Computed replacements in a minibinder against a four helix bundle protein

The target was a four helix bundle protein from Flavobacteriaceae, and the sequence used may be one domain of it: MERNALNSLGIYRKSLALRDLSEAVAYYFSHNRDILSLNNYCSFRDDVSQSLLTDAMLITKEIEHAVLSNSHPVRMKSLAFINIMTRNILAYCNGLERDGVKEKEYLNLLRKEIKTFRTSFKKWRKSFKNGNG
The starting binder was a 68-residue minibinder: MDYRELLFYLPPGWELPEEDDEDEEEKEEIKIFKKFQKEAEKADKSEIPELVKKLNEDFDEFYEALAQ

Predicted structure:
């Protein structure tokens, strides 16, 4: 698969936008800690921020894997992981909000981006079920 | 290393948000993932790679059966 063909795919472009926003949000909540507190380890928000960025990057990779696969079961498995990872990101937003982060508007931007992505993703997933692989 | 061995793990006690228009395959996907999540919550971190491998195998079995 040529890189140009992948970059022309609408769902792939949306996944890059989702990843860029997720990265900005993840770094923002990581940077809200007191950096001057040496050896201070806030594992909860750090862990959630790392998971957020990791899942967003994996979504992009799973799209690539689904596009390049010649096997229908393998493609459907990649779509299952995308479904799960996008729902995980919503769970991370809910968890950060429950933990008391101040910048809820950034979480709401991410929620909106995820909903937009999932609308396109469901249409794209349906195309594989109809045999348009 | 397969990047799918990276963490699909939710923190303990967190739930996946409900989705309004799940079809039957999506419902089964979530059921398979929730089984993994319950096991991962009890597991030591050193056990997580094996649980991820089992998750992949459960998905492989499910979609292979559908493709028949």
């Amino acid at each position: 698969m040529e890189r140009n063909a992948l970059n022309s795919l609408g769902i792939y472009r949306k996944s890059l936008a989702l990843r860029d926003l997720s990265e900005a949000v993840a770094y923002y909540f990581s940077h809200n800690r007191d950096i001057l507190s040496l050896n201070n380890y806030c594992s909860f928000r750090d862990d959630v921020s790392q998971s957020l960025l990791t899942d967003a990057m994996l979504i992009t990779k799973e799209i690539e894997h689904a596009v390049l696969s010649n096997s229908h079961p393998v493609r459907m498995k990649s779509l299952a992981f995308i479904n799960i990872m996008t729902r995980n990101i919503l769970a991370y937003c809910n968890g950060l909000e429950r933990d008391g982060v101040k910048e809820k508007e950034y979480l709401n931007l991410l929620r909106k981006e995820i909903k937009t992505f999932r609308t396109s993703f469901k249409k794209w997933r349906k195309s594989f079920k109809n045999g348009n692989g | 290393m397969d990047y799918r061995e990276l963490l699909f793990y939710l923190p303990p006690g967190w739930e996946l948000p409900e989705e309004d228009d799940e079809d039957e395959e999506e419902k089964e996907e979530i059921k398979i993932f929730k089984k993994f999540q319950k096991e991962a919550e009890k597991a030591d971190k050193s056990e997580i790679p094996e649980l991820v491998k089992k998750l992949n195998e459960d998905f492989d079995e499910f979609y292979e059966a559908l493709a028949q």
Every structure and every effect on binding described here was computed, not measured: a structure prediction model scored each interface, and the calls rest on those scores.

The first mutant, E15R, was predicted to leave the binder neither more nor less potent at binding the target, so the baseline stayed as it was. Glu15 sat in the loop between helices 1 and 2, where it only grazed the target's Ala91, and Arg15 did the same. Reversing the charge probably mattered little because neither side chain had a charged partner there.

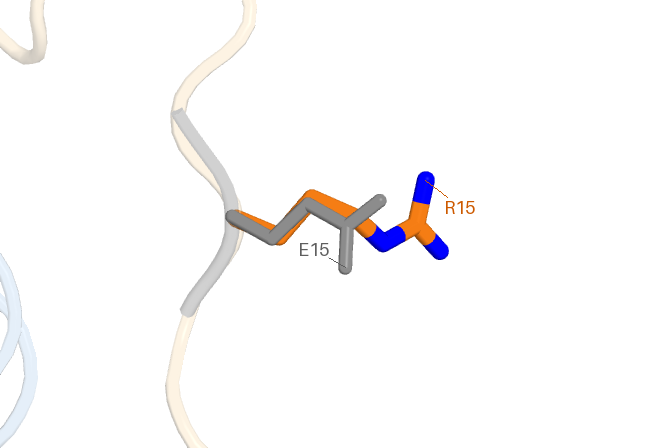
Close-up of E15R, with the old side chain in gray, the new one in orange and any target residues in blue; here none is close enough to be drawn. In every panel, a dashed line is a polar contact in that particular model; some don't hold up in repeat predictions, and the text doesn't count them.

Y3V came next, and it seemed from the prediction to be inconsequential for binding; the baseline was kept. Tyr3, on helix 1, packed against the target's Leu58 and Lys61. Val3 was smaller and kept only the Leu58 contact. Leu58 is greasy, so a small hydrophobic side chain was probably an adequate neighbor for it.

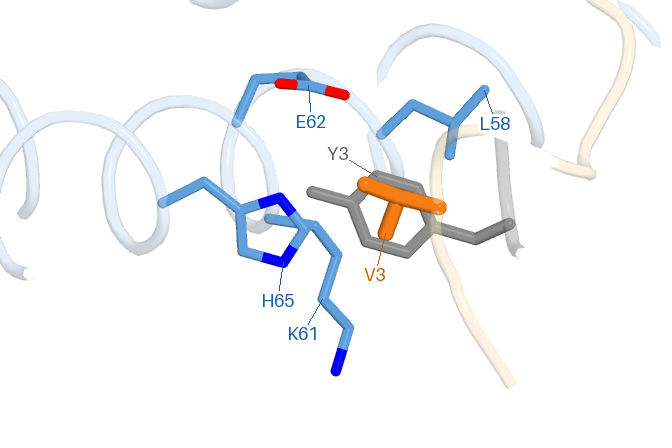
Close-up of Y3V with the target's Leu58, Lys61, Glu62 and His65.

According to the prediction, the R4S variant bound the target no differently from the baseline, which again stood. Arg4, on helix 1, formed a salt bridge with the target's Glu62, hydrogen-bonded to His65 and packed on Phe81, but it also lay near Lys77, a like charge. Ser4 made no lasting contact. Nearby, Met1 moved onto Lys61, while Tyr3 hydrogen-bonded to Glu62 and packed on Phe81, which may have made up for the loss.

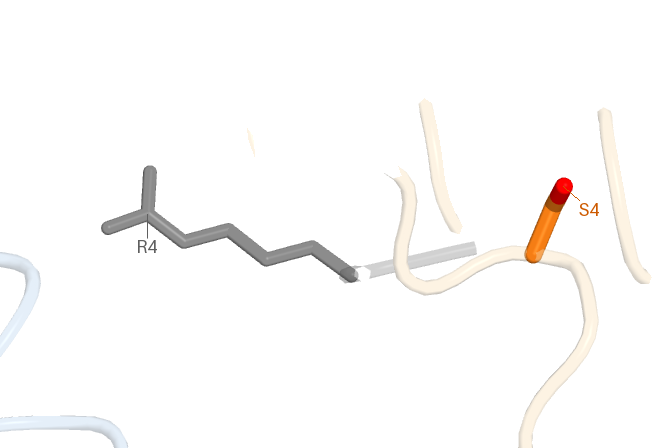
Close-up of R4S, with the old binder laid onto the new pose and no target residue close enough to be drawn.

R4N+P11L+E22A was predicted to render the binder less potent at binding the target, and it was not carried forward. Asn4 lost all of Arg4's contacts, and Ala22 lost the salt bridge that Glu22, in the loop, had made with the target's Arg87. Leu11 gained packing on Asp47, Val48 and Tyr92, but Leu10 came away from Tyr92 and Leu16 from Arg87. The lost charge pairs may have outweighed the new packing, though the mutant cannot say which replacement did the harm.

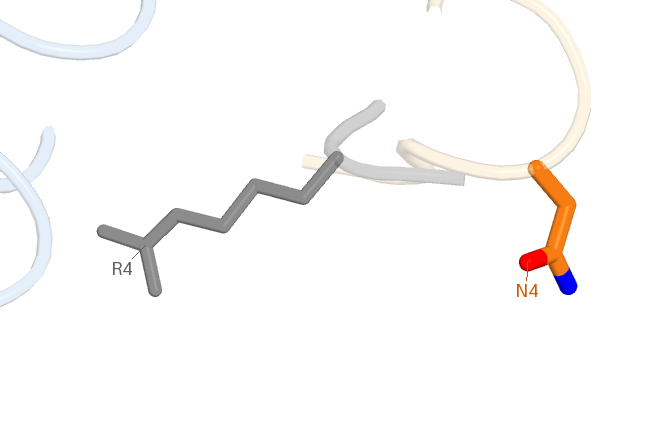
Close-up of R4N, with the old binder laid onto the new pose and no target residue close enough to be drawn.

It seemed from the prediction that L10P+F33L+L55N was strongly unfavorable to binding, and the baseline held. Leu10, in the loop, had packed on the target's Asn88, Ala91 and Tyr92; Pro10 touched none of them. Leu33, on helix 2, still packed on Ile84, and position 55, on helix 3, merely brushed Phe81 before and after. Phe59 also lost Ile84. The missing hydrophobic contacts at position 10 are a likely part of the cause, but the three replacements were not separated.

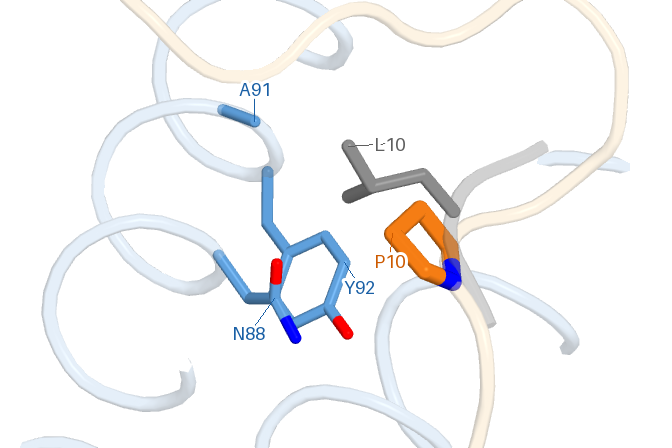
Close-up of L10P with the target's Asn88, Ala91 and Tyr92.

According to the prediction, the E19D variant bound the target better than the baseline, and it became the new baseline. Glu19, in the loop, had formed salt bridges with the target's Arg118 and Lys122 while packing on Arg87. Asp19 kept both salt bridges and gave up the Arg87 packing. Keeping the negative charge suits this basic patch, but the contacts do not show why the shorter acid should be superior.

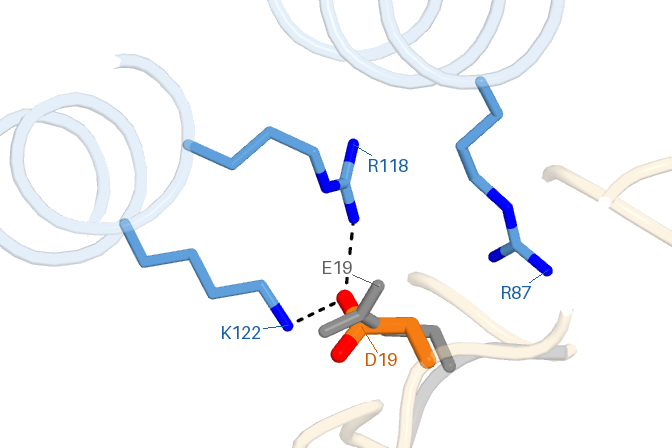
Close-up of E19D with the target's Arg87, Arg118 and Lys122.

N56E+F62L+Y63H, all on helix 3, was predicted to render the binder more potent at binding the target, and all three replacements were carried forward. Asn56 had hydrogen-bonded to the target's Lys77; Glu56 packed on Lys77 and Phe81. Position 62 made no contact either way. Tyr63 had covered Pro73, Met76, Lys77 and Ala80, whereas His63 kept only Met76. An acid beside Lys77 is a plausible source of gain, but several contacts were lost elsewhere and the credit cannot be divided.

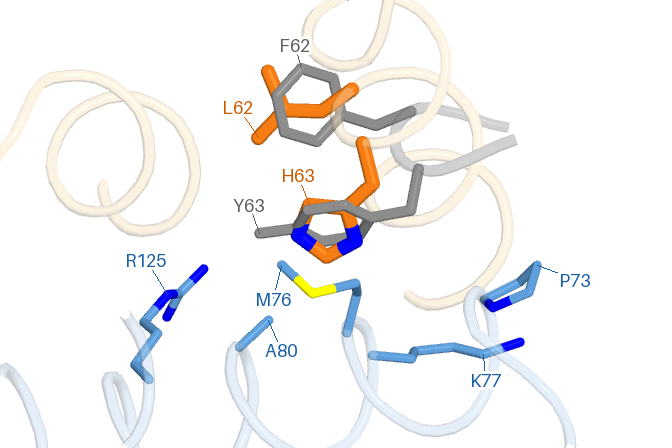
Close-up of Y63H and F62L with the target's Pro73, Met76, Lys77, Ala80 and Arg125.

It seemed from the prediction that R4E+W14M+I30L, placed in this new baseline, was unfavorable to binding, and it was dropped. Arg4 now paired with the target's Glu62, hydrogen-bonded to Ser78 and packed on Phe81; Glu4 did none of this. In the loop, Met14 kept Trp14's contacts with Phe44, Tyr92 and Gly95 but lost Val48 and Ala91. Leu30 packed on Arg87 just as Ile30 had. Putting an acid near Glu62 probably hurt, through repulsion between like charges, although the shared mutant leaves that unproven.

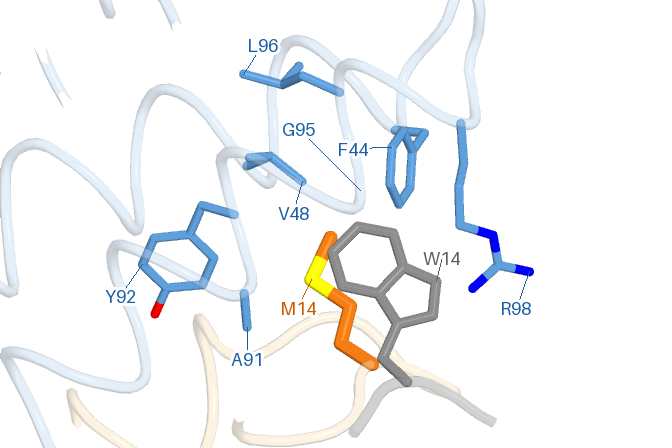
Close-up of W14M in the mutant with R4E and I30L, with the target's Phe44, Val48, Ala91, Tyr92, Gly95, Leu96 and Arg98.

According to the prediction, the Y9N+W14M+A67E variant bound the target no differently from the baseline, which was retained. Tyr9, in the loop, had only skimmed the target's Tyr92; at Asn9 the backbone hydrogen-bonded to Ser51. Met14 held on to Phe44, Ala91 and Tyr92, and Glu67, near the end of helix 3, gained a hydrogen bond to His72. The flexible, hydrophobic methionine may have replaced enough of the tryptophan's packing, with the new polar contacts perhaps helping.

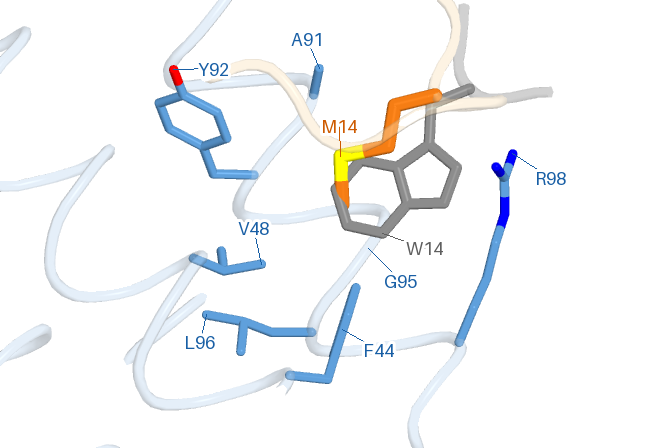
Close-up of W14M in the mutant with Y9N and A67E, with the target's Phe44, Val48, Ala91, Tyr92, Gly95, Leu96 and Arg98.

E29M was predicted to render the binder much less potent at binding the target, and the baseline was unchanged. Glu29, on helix 2, had packed on the target's Ala80, hydrogen-bonded to Asn83 and formed a salt bridge with Arg125. Met29 kept only the Ala80 packing. An uncharged side chain could not satisfy those polar partners, which is the likeliest reason for the large drop, as this was the sole replacement.

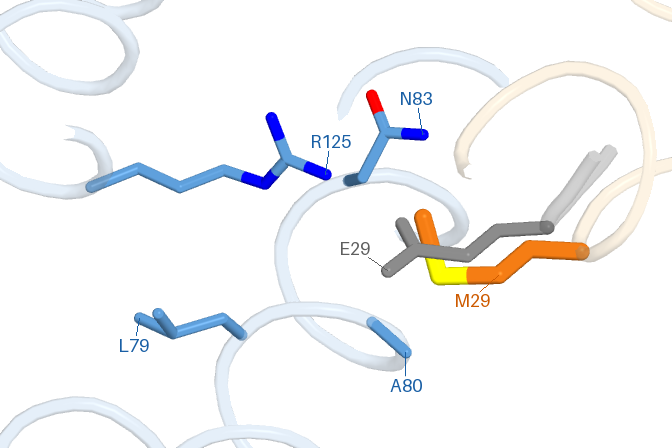
Close-up of E29M with the target's Leu79, Ala80, Asn83 and Arg125.

It seemed from the prediction that W14L+D19Y+F59M was inconsequential for binding, so nothing was carried forward. Leu14 kept the target's Ala91 and Tyr92 but lost Phe44, Val48 and Gly95. Tyr19 exchanged Asp19's salt bridges for a hydrogen bond to Thr86 and packing on Arg87, Leu90 and Arg118. Met59, on helix 3, kept Ala80 but lost Lys77 and Phe81. New contacts, including a salt bridge from Asp21 to Arg118, may have balanced the losses.

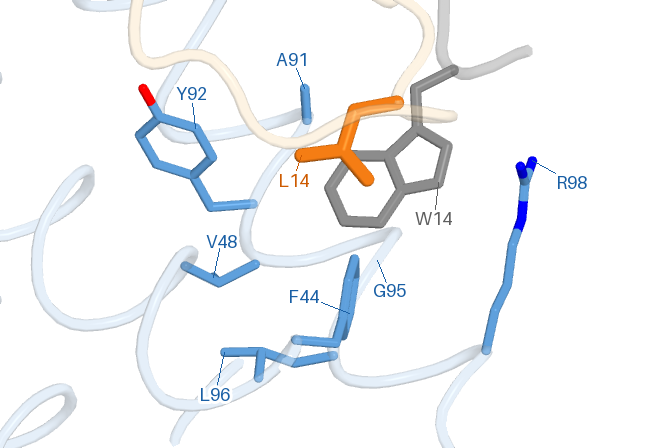
Close-up of W14L with the target's Phe44, Val48, Ala91, Tyr92, Gly95, Leu96 and Arg98.

According to the prediction, the Y3G+E26Q variant bound the target no differently from the baseline, and the baseline stayed. Gly3 gave up nearly everything Tyr3 had held: packing on the target's Leu58, Lys61 and Glu62 and a hydrogen bond to Glu62. Gln26, on helix 2, lost the salt bridge with Arg118 but kept its backbone hydrogen bond to Asn83. Met1 moved onto Lys61 and Glu62, which may have offset part of the loss.

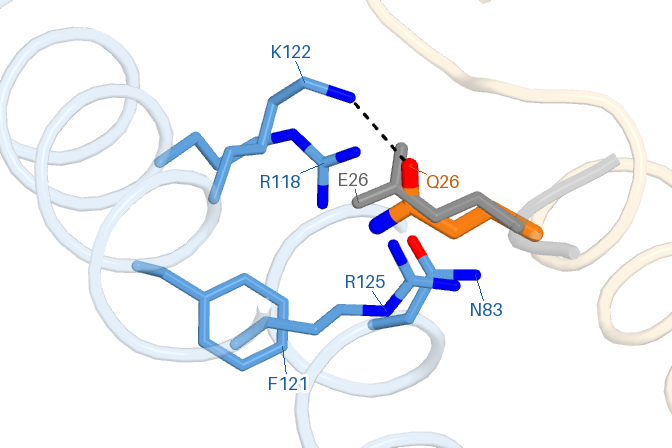
Close-up of E26Q with the target's Asn83, Arg118, Phe121, Lys122 and Arg125.

R4N+D19Q+E29R was predicted to render the binder much less potent at binding the target, and it was discarded. The model did not settle on a trustworthy placement, so the new contacts cannot be read. In the baseline, Arg4 paired with the target's Glu62, Asp19 with Arg118 and Lys122, and Glu29 with Arg125. All three replacements removed a charge pair, and Arg29 would have put like charge near Arg125, a probable but unisolated contributor.

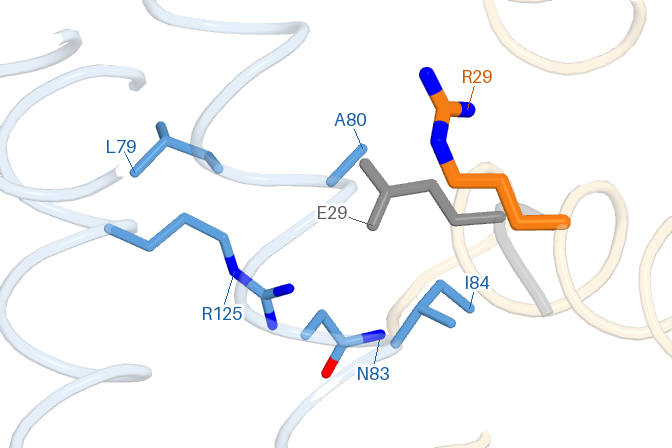
Close-up of E29R with the target's Leu79, Ala80, Asn83, Ile84 and Arg125.

It seemed from the prediction that R4H+F33R+F59W was strongly unfavorable to binding, and the baseline remained. His4 still reached the target's Glu62 and Phe81. Arg33 swapped Phe33's packing on Ile84 for a hydrogen bond to Asn88, and Trp59 kept Ala80 and gained Ile84 but lost Lys77 and Phe81. Placing a charge where a phenylalanine had met a greasy isoleucine is a likely liability, though its share is unknown.

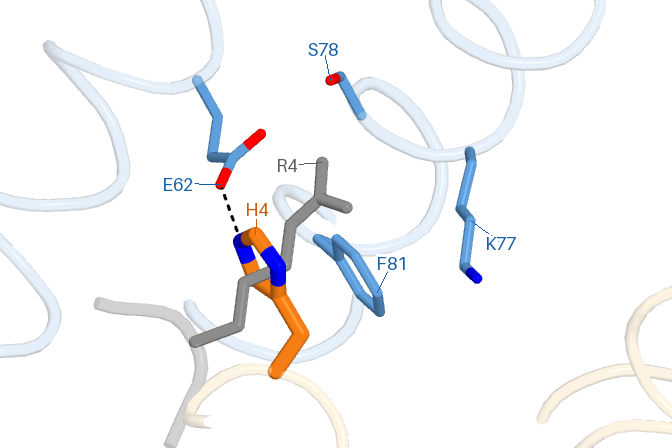
Close-up of R4H with the target's Glu62, Lys77, Ser78 and Phe81.

According to the prediction, the E39K variant bound the target no differently from the baseline, which was kept. Glu39, on helix 2, made no contact with the target, and neither did Lys39. The site was probably too remote for its charge to count.

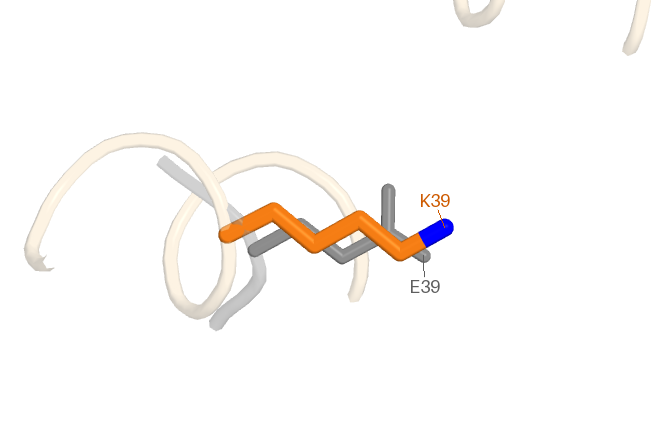
Close-up of E39K, with no target residue close enough to be drawn.

Y9N+D58A was predicted to render the binder more potent at binding the target, and both replacements were adopted. Asn9 lightly touched the target's Ser51 and Tyr92, where Tyr9 had met only Tyr92. Position 58, on helix 3, made no contact before or after. Leu6 gained packing on Leu58, and the backbones of Leu7 and Leu10 gained hydrogen bonds to Asn88 and Tyr92. These may explain the gain, but not which replacement brought it.

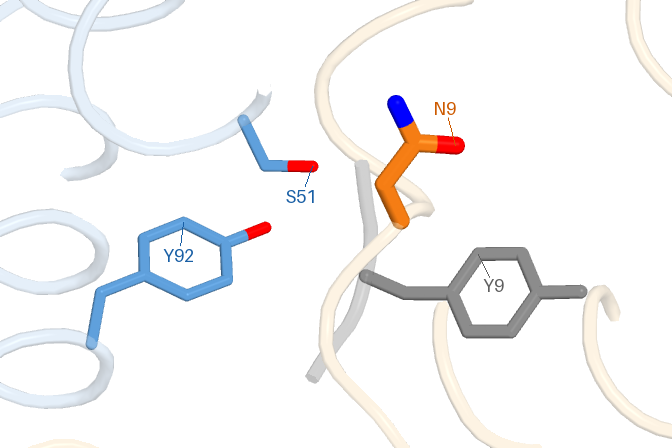
Close-up of Y9N with the target's Ser51 and Tyr92.

That last mutant was the best design overall, predicted to bind much better than the starting binder and carrying E19D, N56E, F62L, Y63H, Y9N and D58A: MDYRELLFNLPPGWELPEDDDEDEEEKEEIKIFKKFQKEAEKADKSEIPELVKKLEEAFDELHEALAQ

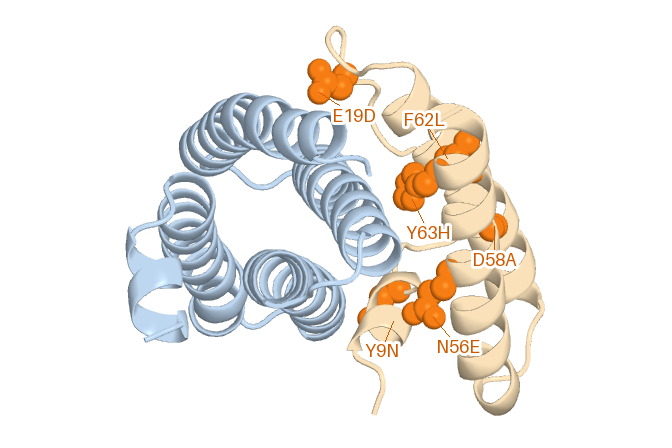
The whole final complex, with the target in pale blue, the binder in pale orange and the side chains that differ from the start as orange spheres.

For this target, the predictions favored acids on the binder facing the basic patch of Arg87, Arg118, Lys122, Arg125 and Lys129. Glu29 had the clearest case, since methionine alone cost a great deal; arginine there also fell in a failing combination. Asp19 improved on glutamate, though tyrosine was tolerated in company. Hydrophobic side chains suited positions 10, 33 and 59, against Ala91, Tyr92, Ile84 and Phe81; proline at 10 and arginine at 33 appeared only in poor combinations and are best avoided. Position 14 wanted a hydrophobic side chain but not necessarily tryptophan, as methionine and leucine each appeared in a neutral mutant. Arg4 matched Glu62, yet serine alone was neutral, so the safer lesson is to avoid an acid there. Tyr3 was replaceable, and positions 15 and 39 had little influence. Glu56 beside Lys77 and Asn9 near Ser51 came with gains, but each arrived with other replacements, so their own worth remains open.